Minibinder variants against very short patch repair endonuclease

The target is very short patch repair endonuclease, a bacterial enzyme that nicks DNA beside T:G mismatches. Its site for the binder combines helices bearing aromatic, methionine and basic side chains with loops that offer hydrogen bonds.

Target sequence: MTDKVTKDERSRMMAAVRGKDTKPEKLVRSGLFADGFRFRLHAKELPGKPDIVLPRYGTAMFVNGCFWHGHDCPRGRRPASNTEFWNRKLDRNFERDQEKTRALENDGWFVEIVWECRLADDLKRVLRRLRSKRTRLRKAESS

Starting minibinder, 81 residues: MPLFAGVTDPARRAAYEQAYRRLRELADRGLADDYDALRRFREGLNDYQSEFFSDFAGRNFDRLSPAEQAVFRGLLEYLDE

Predicted complex (target, then binder):
């Protein structure tokens, strides 16, 4: 492991990290770990830089805050003031999210979205799907 | 109604109160368009303070004063790469 990075590289690394490791993301990681799944964090080499990647299961995950990703739920309601600013910013985020999902799917990834407002339910669904994939992989490995 | 009335976790509430005080300090000093001050403030955020800006403050933007709103918009421009 080399620890030599330029000041500019270190600044970019710190900026990329500041938007990561949110509390919902930490809860999702804890659930995956508790159920025995191995994963990678913040895979910047993949389209959309998914928050969590499970390569064994071909799965890329996003853990989305409802406000910033424009979720159709009470936590995703836009402010009533400065509407031009907020519409421009949040509409762009919505478009970027769709582009990220399409790019990952085009590369053969299954994309999971976990929303903060329904984190427990979404995580339960994701774990159920991952357990099903694990069972199929174990069956194939024993053949 | 107090801004943090719905925040029941004591650690989260304390972090939000601290982040809001820092937002108000910038607003009180009129630093909404001082790019160096906003950048230094952004780069000093811890996880809890980042959660305030990435989640709570946006959802409660209308409850901020106009000066606080201006600072928050400025921070968003420099927090988003």

All structures and changes in binding here come from computation, not measurement. Each design is made from the running best, initially the starting minibinder, and compared with it.

1. Binder D47, in helix 3, has no steady contact with the target. Is D47->Q tolerated without loss of affinity? Yes, predicted affinity is about unchanged, and the start remains the running best. The binder shifts and Q47 only grazes target R18, probably too lightly to matter.

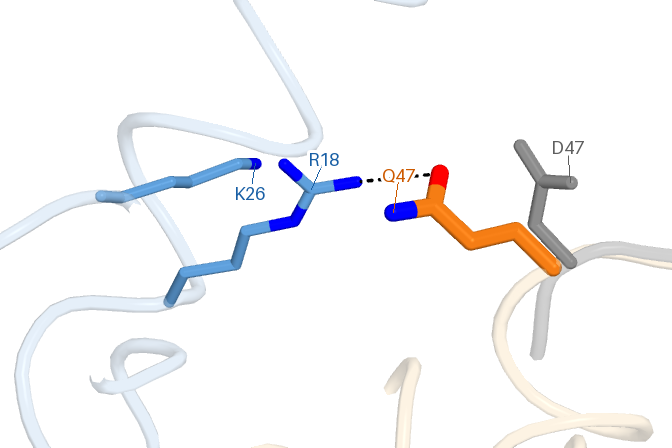
D47->Q near target R18 and K26, with the old side chain gray, the new one orange and target residues blue. In every panel, a dashed line is a polar contact in that particular model; the text counts only contacts that most of the models share.

2. Binder D62, in helix 3, lies against target P79 and A80 and hydrogen-bonds to A80 and S81, while binder L76, in helix 4, rests on target W68, F85 and W86. Is the variant with D62->R and L76->V worth pursuing? No, it is predicted to bind worse and is dropped. No reliable pose emerges. Arginine may spoil the loop hydrogen bonds, and valine may fall short of the aromatic rings, but neither edit can be blamed alone.

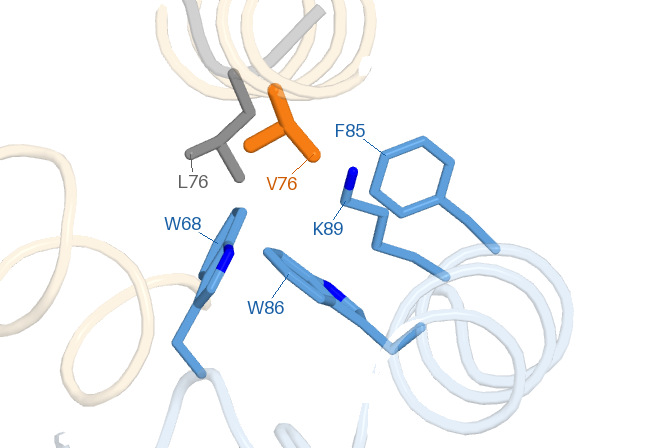
L76->V with target W68, F85, W86 and K89.

3. Binder S54, in helix 3, hydrogen-bonds through its backbone to target W68. Is it true that S54->E would leave binding unaffected? Yes, essentially so in the prediction, and the edit is not kept. E54 retains that bond and adds a salt bridge to target K23, whose benefit may be offset by the cost of shedding water.

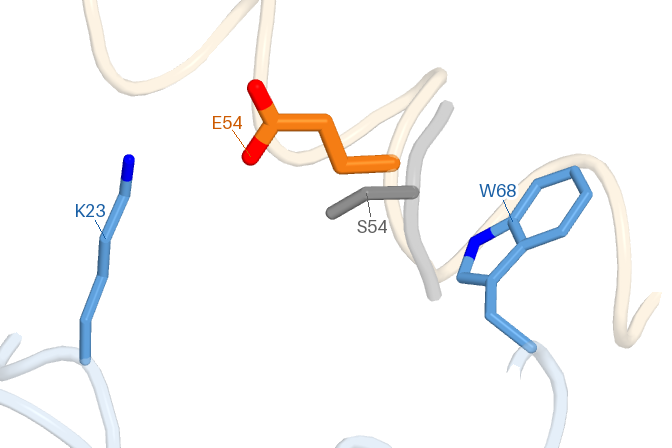
S54->E with target K23 and W68.

4. Binder D80, in helix 4, forms a salt bridge with target K89. Is D80->Q predicted to strengthen or weaken binding? Neither, so the running best stands. The pose moves and Q80 finds no lasting partner, suggesting that the bridge is dispensable.

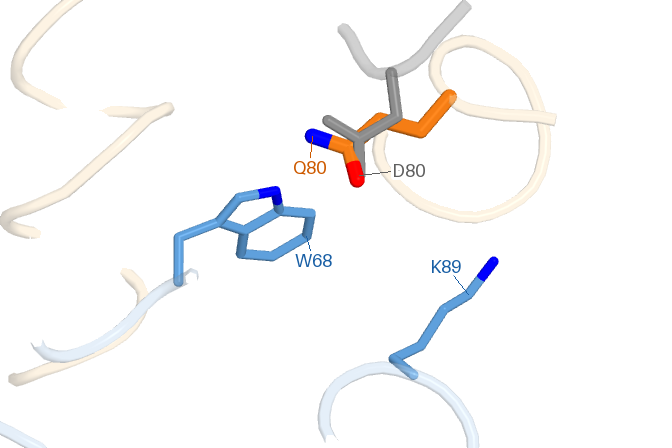
D80->Q with target W68 and K89.

5. Is S54->W, at the binder serine whose backbone bonds to target W68, tolerated without loss of affinity? Yes, computed affinity stays level, and serine remains. In a shifted pose, W54 keeps the bond and also leans on W68. A backbone bond needs no particular side chain, which may explain why serine, glutamate and tryptophan fare alike.

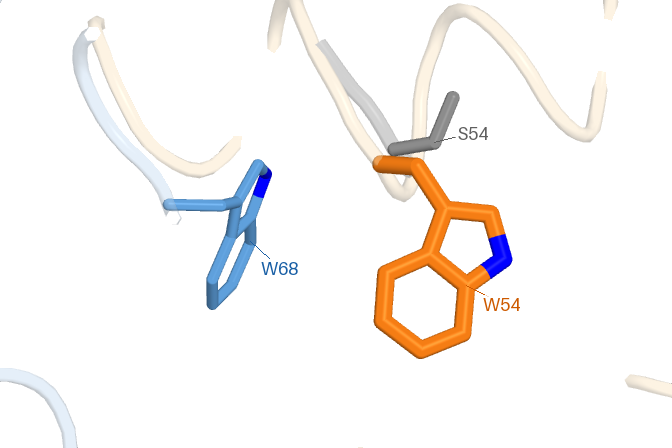
S54->W with target W68.

6. Binder F61, in helix 3, nestles against target P79, N82 and W86. Is F61->S worth pursuing? Not for binding, which is predicted to be about the same, so phenylalanine stays. S61 only brushes P79 and W86, and binder S54 loses its bond to target W68. The contacts do not explain why these losses cost so little.

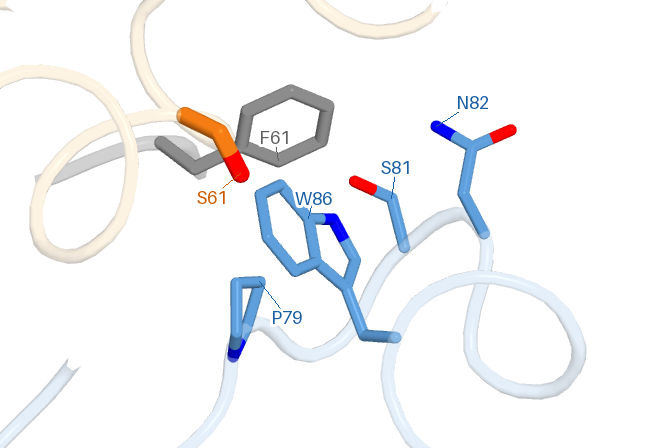
F61->S with target P79, S81, N82 and W86.

7. Binder G58, in helix 3, scarcely reaches target F67 and P79. Is it true that G58->P would leave binding unaffected? No, predicted binding rises, and this becomes the running best. The binder repositions, with P58 against target F67 and W68 and binder F61 now also meeting target S81. Proline often disrupts helices, but here its compact, nonpolar ring probably fills space that glycine leaves empty.

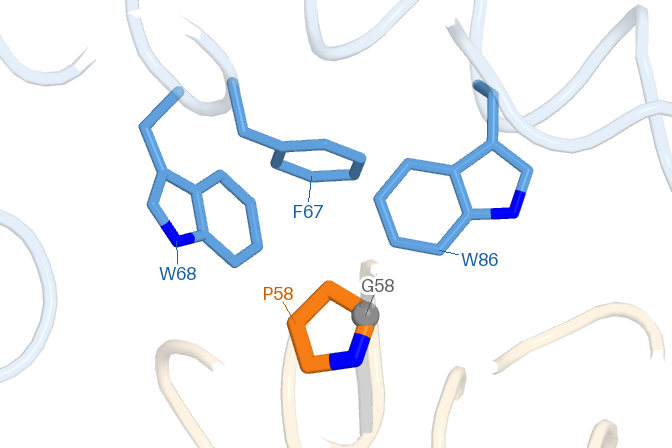
G58->P with target F67, W68 and W86.

8. Binder D47 still lacks a steady partner on the target. Is D47->E predicted to strengthen or weaken binding? Neither, and the edit is left behind. Although the pose changes, the longer acid also makes no lasting contact, which likely accounts for the result.

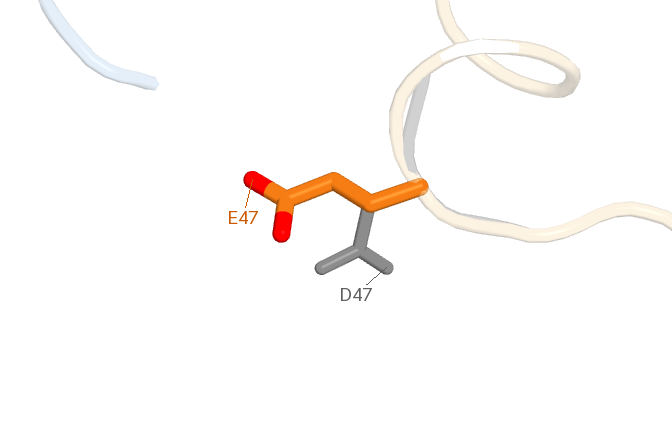
D47->E, with no target residue close enough to draw.

9. Binder R12, in helix 1, makes no consistent target contact. Is R12->M tolerated without loss of affinity? Yes, modelled affinity holds without improving, so arginine stays. The pose shifts, but M12 is likewise unengaged, suggesting that this charge matters little to the interface.

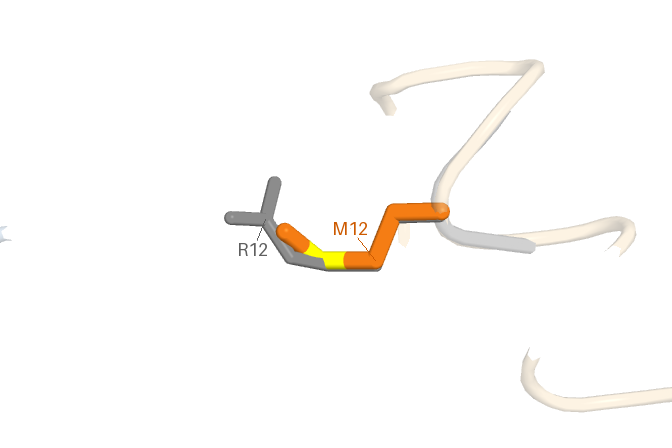
R12->M, with no target residue in drawing range.

10. Is D80->F, which replaces the binder aspartate paired with target K89, worth pursuing? Not for binding, which is expected to stay about the same, so the running best stands. In an altered pose, F80 lies against target V17. Nonpolar contact might replace the salt bridge, though the glutamine design suggests there is little to replace.

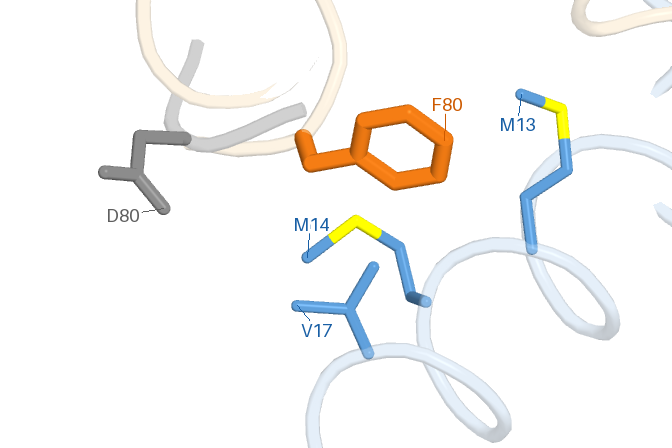
D80->F with target M13, M14 and V17.

11. Binder L45 sits in a loop, with no steady target contact in the running best. Is it true that L45->Y would leave binding unaffected? Yes, predicted binding is essentially unchanged, and leucine is retained. The binder moves, but the tyrosine ring apparently finds nothing to settle against.

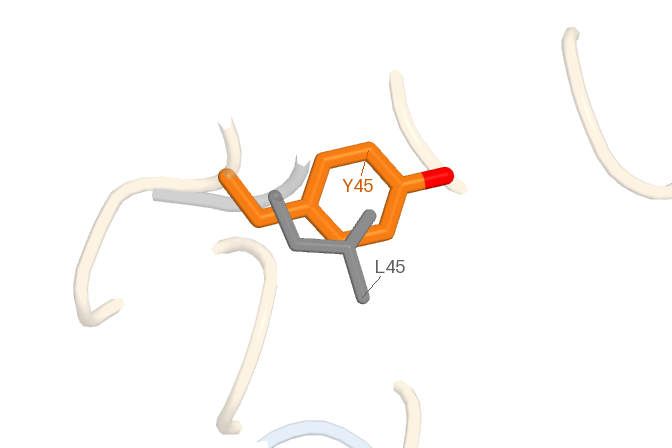
L45->Y, with no target residue near enough to show.

12. Binder P58 rests against target F67 and W68. Is P58->F predicted to strengthen or weaken binding? It is predicted to weaken it greatly, so proline stays. The variant cannot be placed with confidence, leaving its contacts unknown. Since glycine is accommodated and proline does better, phenylalanine is plausibly too bulky for this spot.

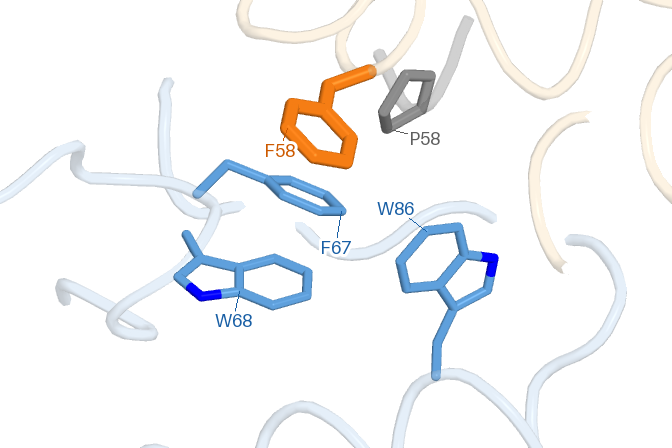
P58->F with target F67, W68 and W86.

13. Binder D47 has no stable contact, while binder E77, in helix 4, lies against target F85. Are D47->S and E77->D tolerated together? Yes, with computed affinity about unchanged, and neither is carried forward. The pose shifts, S47 remains unengaged, and D77 forms a salt bridge with target K89, perhaps an even trade for the lost packing.

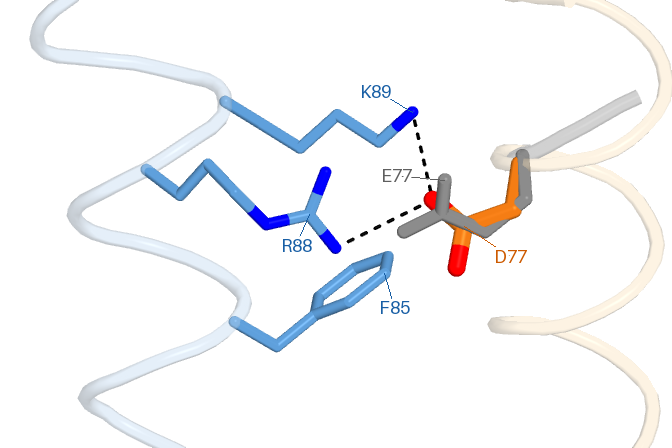
E77->D with target F85, R88 and K89.

14. Binder Y35, in helix 2, has no persistent contact with the target. Is Y35->R worth pursuing? Yes, it is predicted to bind better, and R35 joins P58 in the running best. Arginine makes no steady contact in this design either, so the contacts leave the gain unexplained.

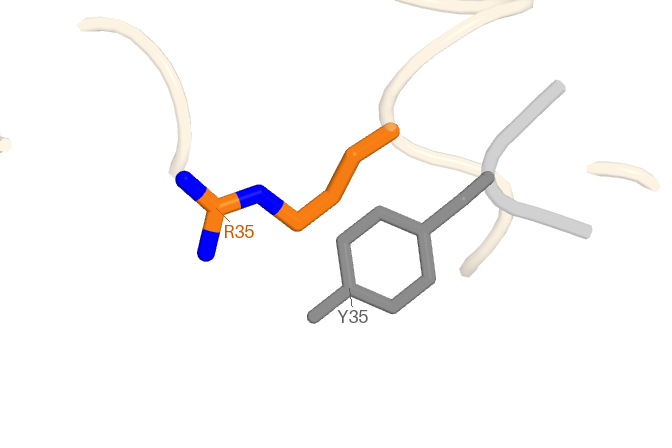
Y35->R, with no target residue close enough to draw.

15. In the current running best, binder loop residue L45 touches target M13. Is it true that L45->E would leave binding unaffected? No, predicted binding drops sharply, and the edit is discarded. E45 has no steady partner, and the pose shifts. Binder S50 gains contact with target A16, but binder R42 leaves target M13, and binder R59 loses its hydrogen bond to the target R75 backbone and its salt bridge to target E116. Given that tyrosine is tolerated in an earlier design, the likely trouble is a charge beside nonpolar methionine.

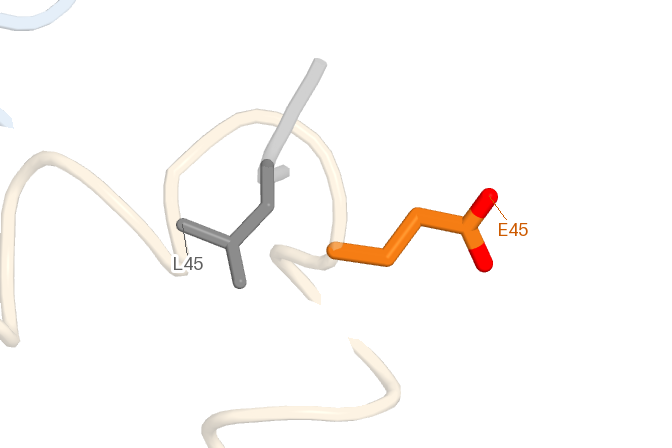
L45->E, with no target residue in drawing range.

16. Binder F53, in helix 3, skims target W68, while binder R73, in helix 4, contacts target N82 and F85 and hydrogen-bonds to N82. Are F53->V and R73->I together predicted to strengthen or weaken binding? They are predicted to strengthen it, and both are kept. V53 meets target V17, and I73 keeps the packing on N82 and F85 without the hydrogen bond. Binder Q69 now hydrogen-bonds to target S81 and N82, and binder R59 packs against target F67 instead of R75. The smaller, branched side chains may allow a closer fit, but their separate contributions are unknown.

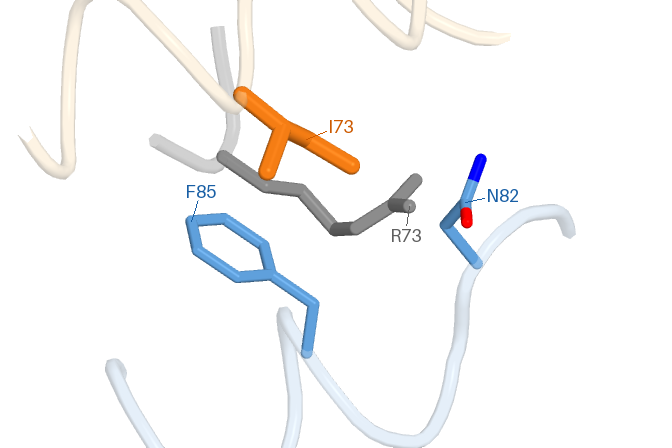
R73->I with target N82 and F85.

The best design overall is design 16, which carries Y35->R, F53->V, G58->P and R73->I. It is predicted to bind far better than the start, with a confidently modelled interface.

Final sequence: MPLFAGVTDPARRAAYEQAYRRLRELADRGLADDRDALRRFREGLNDYQSEFVSDFAPRNFDRLSPAEQAVFIGLLEYLDE

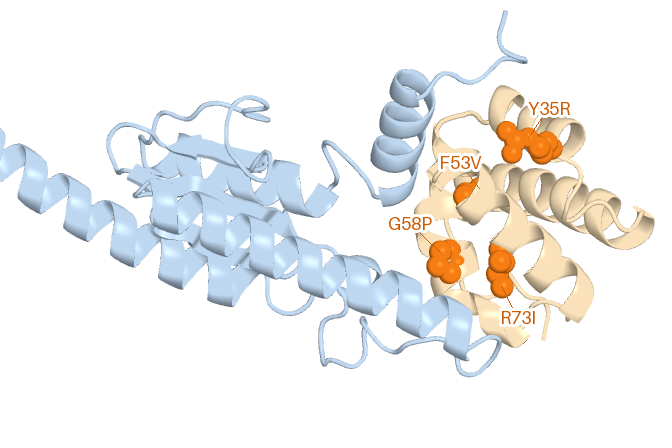
The final complex, with the target pale blue, the binder pale orange and side chains that differ from the start as orange spheres.

The predictions favor a binder whose helices 3 and 4 cover the target's aromatic residues F67, W68, F85 and W86 with well-fitted nonpolar side chains. The clearest preference is at binder position 58, where proline outperforms glycine and phenylalanine does far worse. Binder V53 and I73 are favored as a pair, and binder F61, F72 and L76 extend the packing, although serine is tolerated at 61 and position 72 is untested. Binder D62 and Q69 supply hydrogen bonds to the target loop from A80 to N82. Arginine is favored at binder position 35 for unclear reasons, even though it ends up near the like charge of target R10.

The predictions argue against a bulky ring at binder position 58, an acid at 45, and the combination of D62->R with L76->V. They are largely indifferent to the edits tried at binder positions 12, 47, 54, 77 and 80, suggesting that close nonpolar fit matters more here than salt bridges to the target's lysines.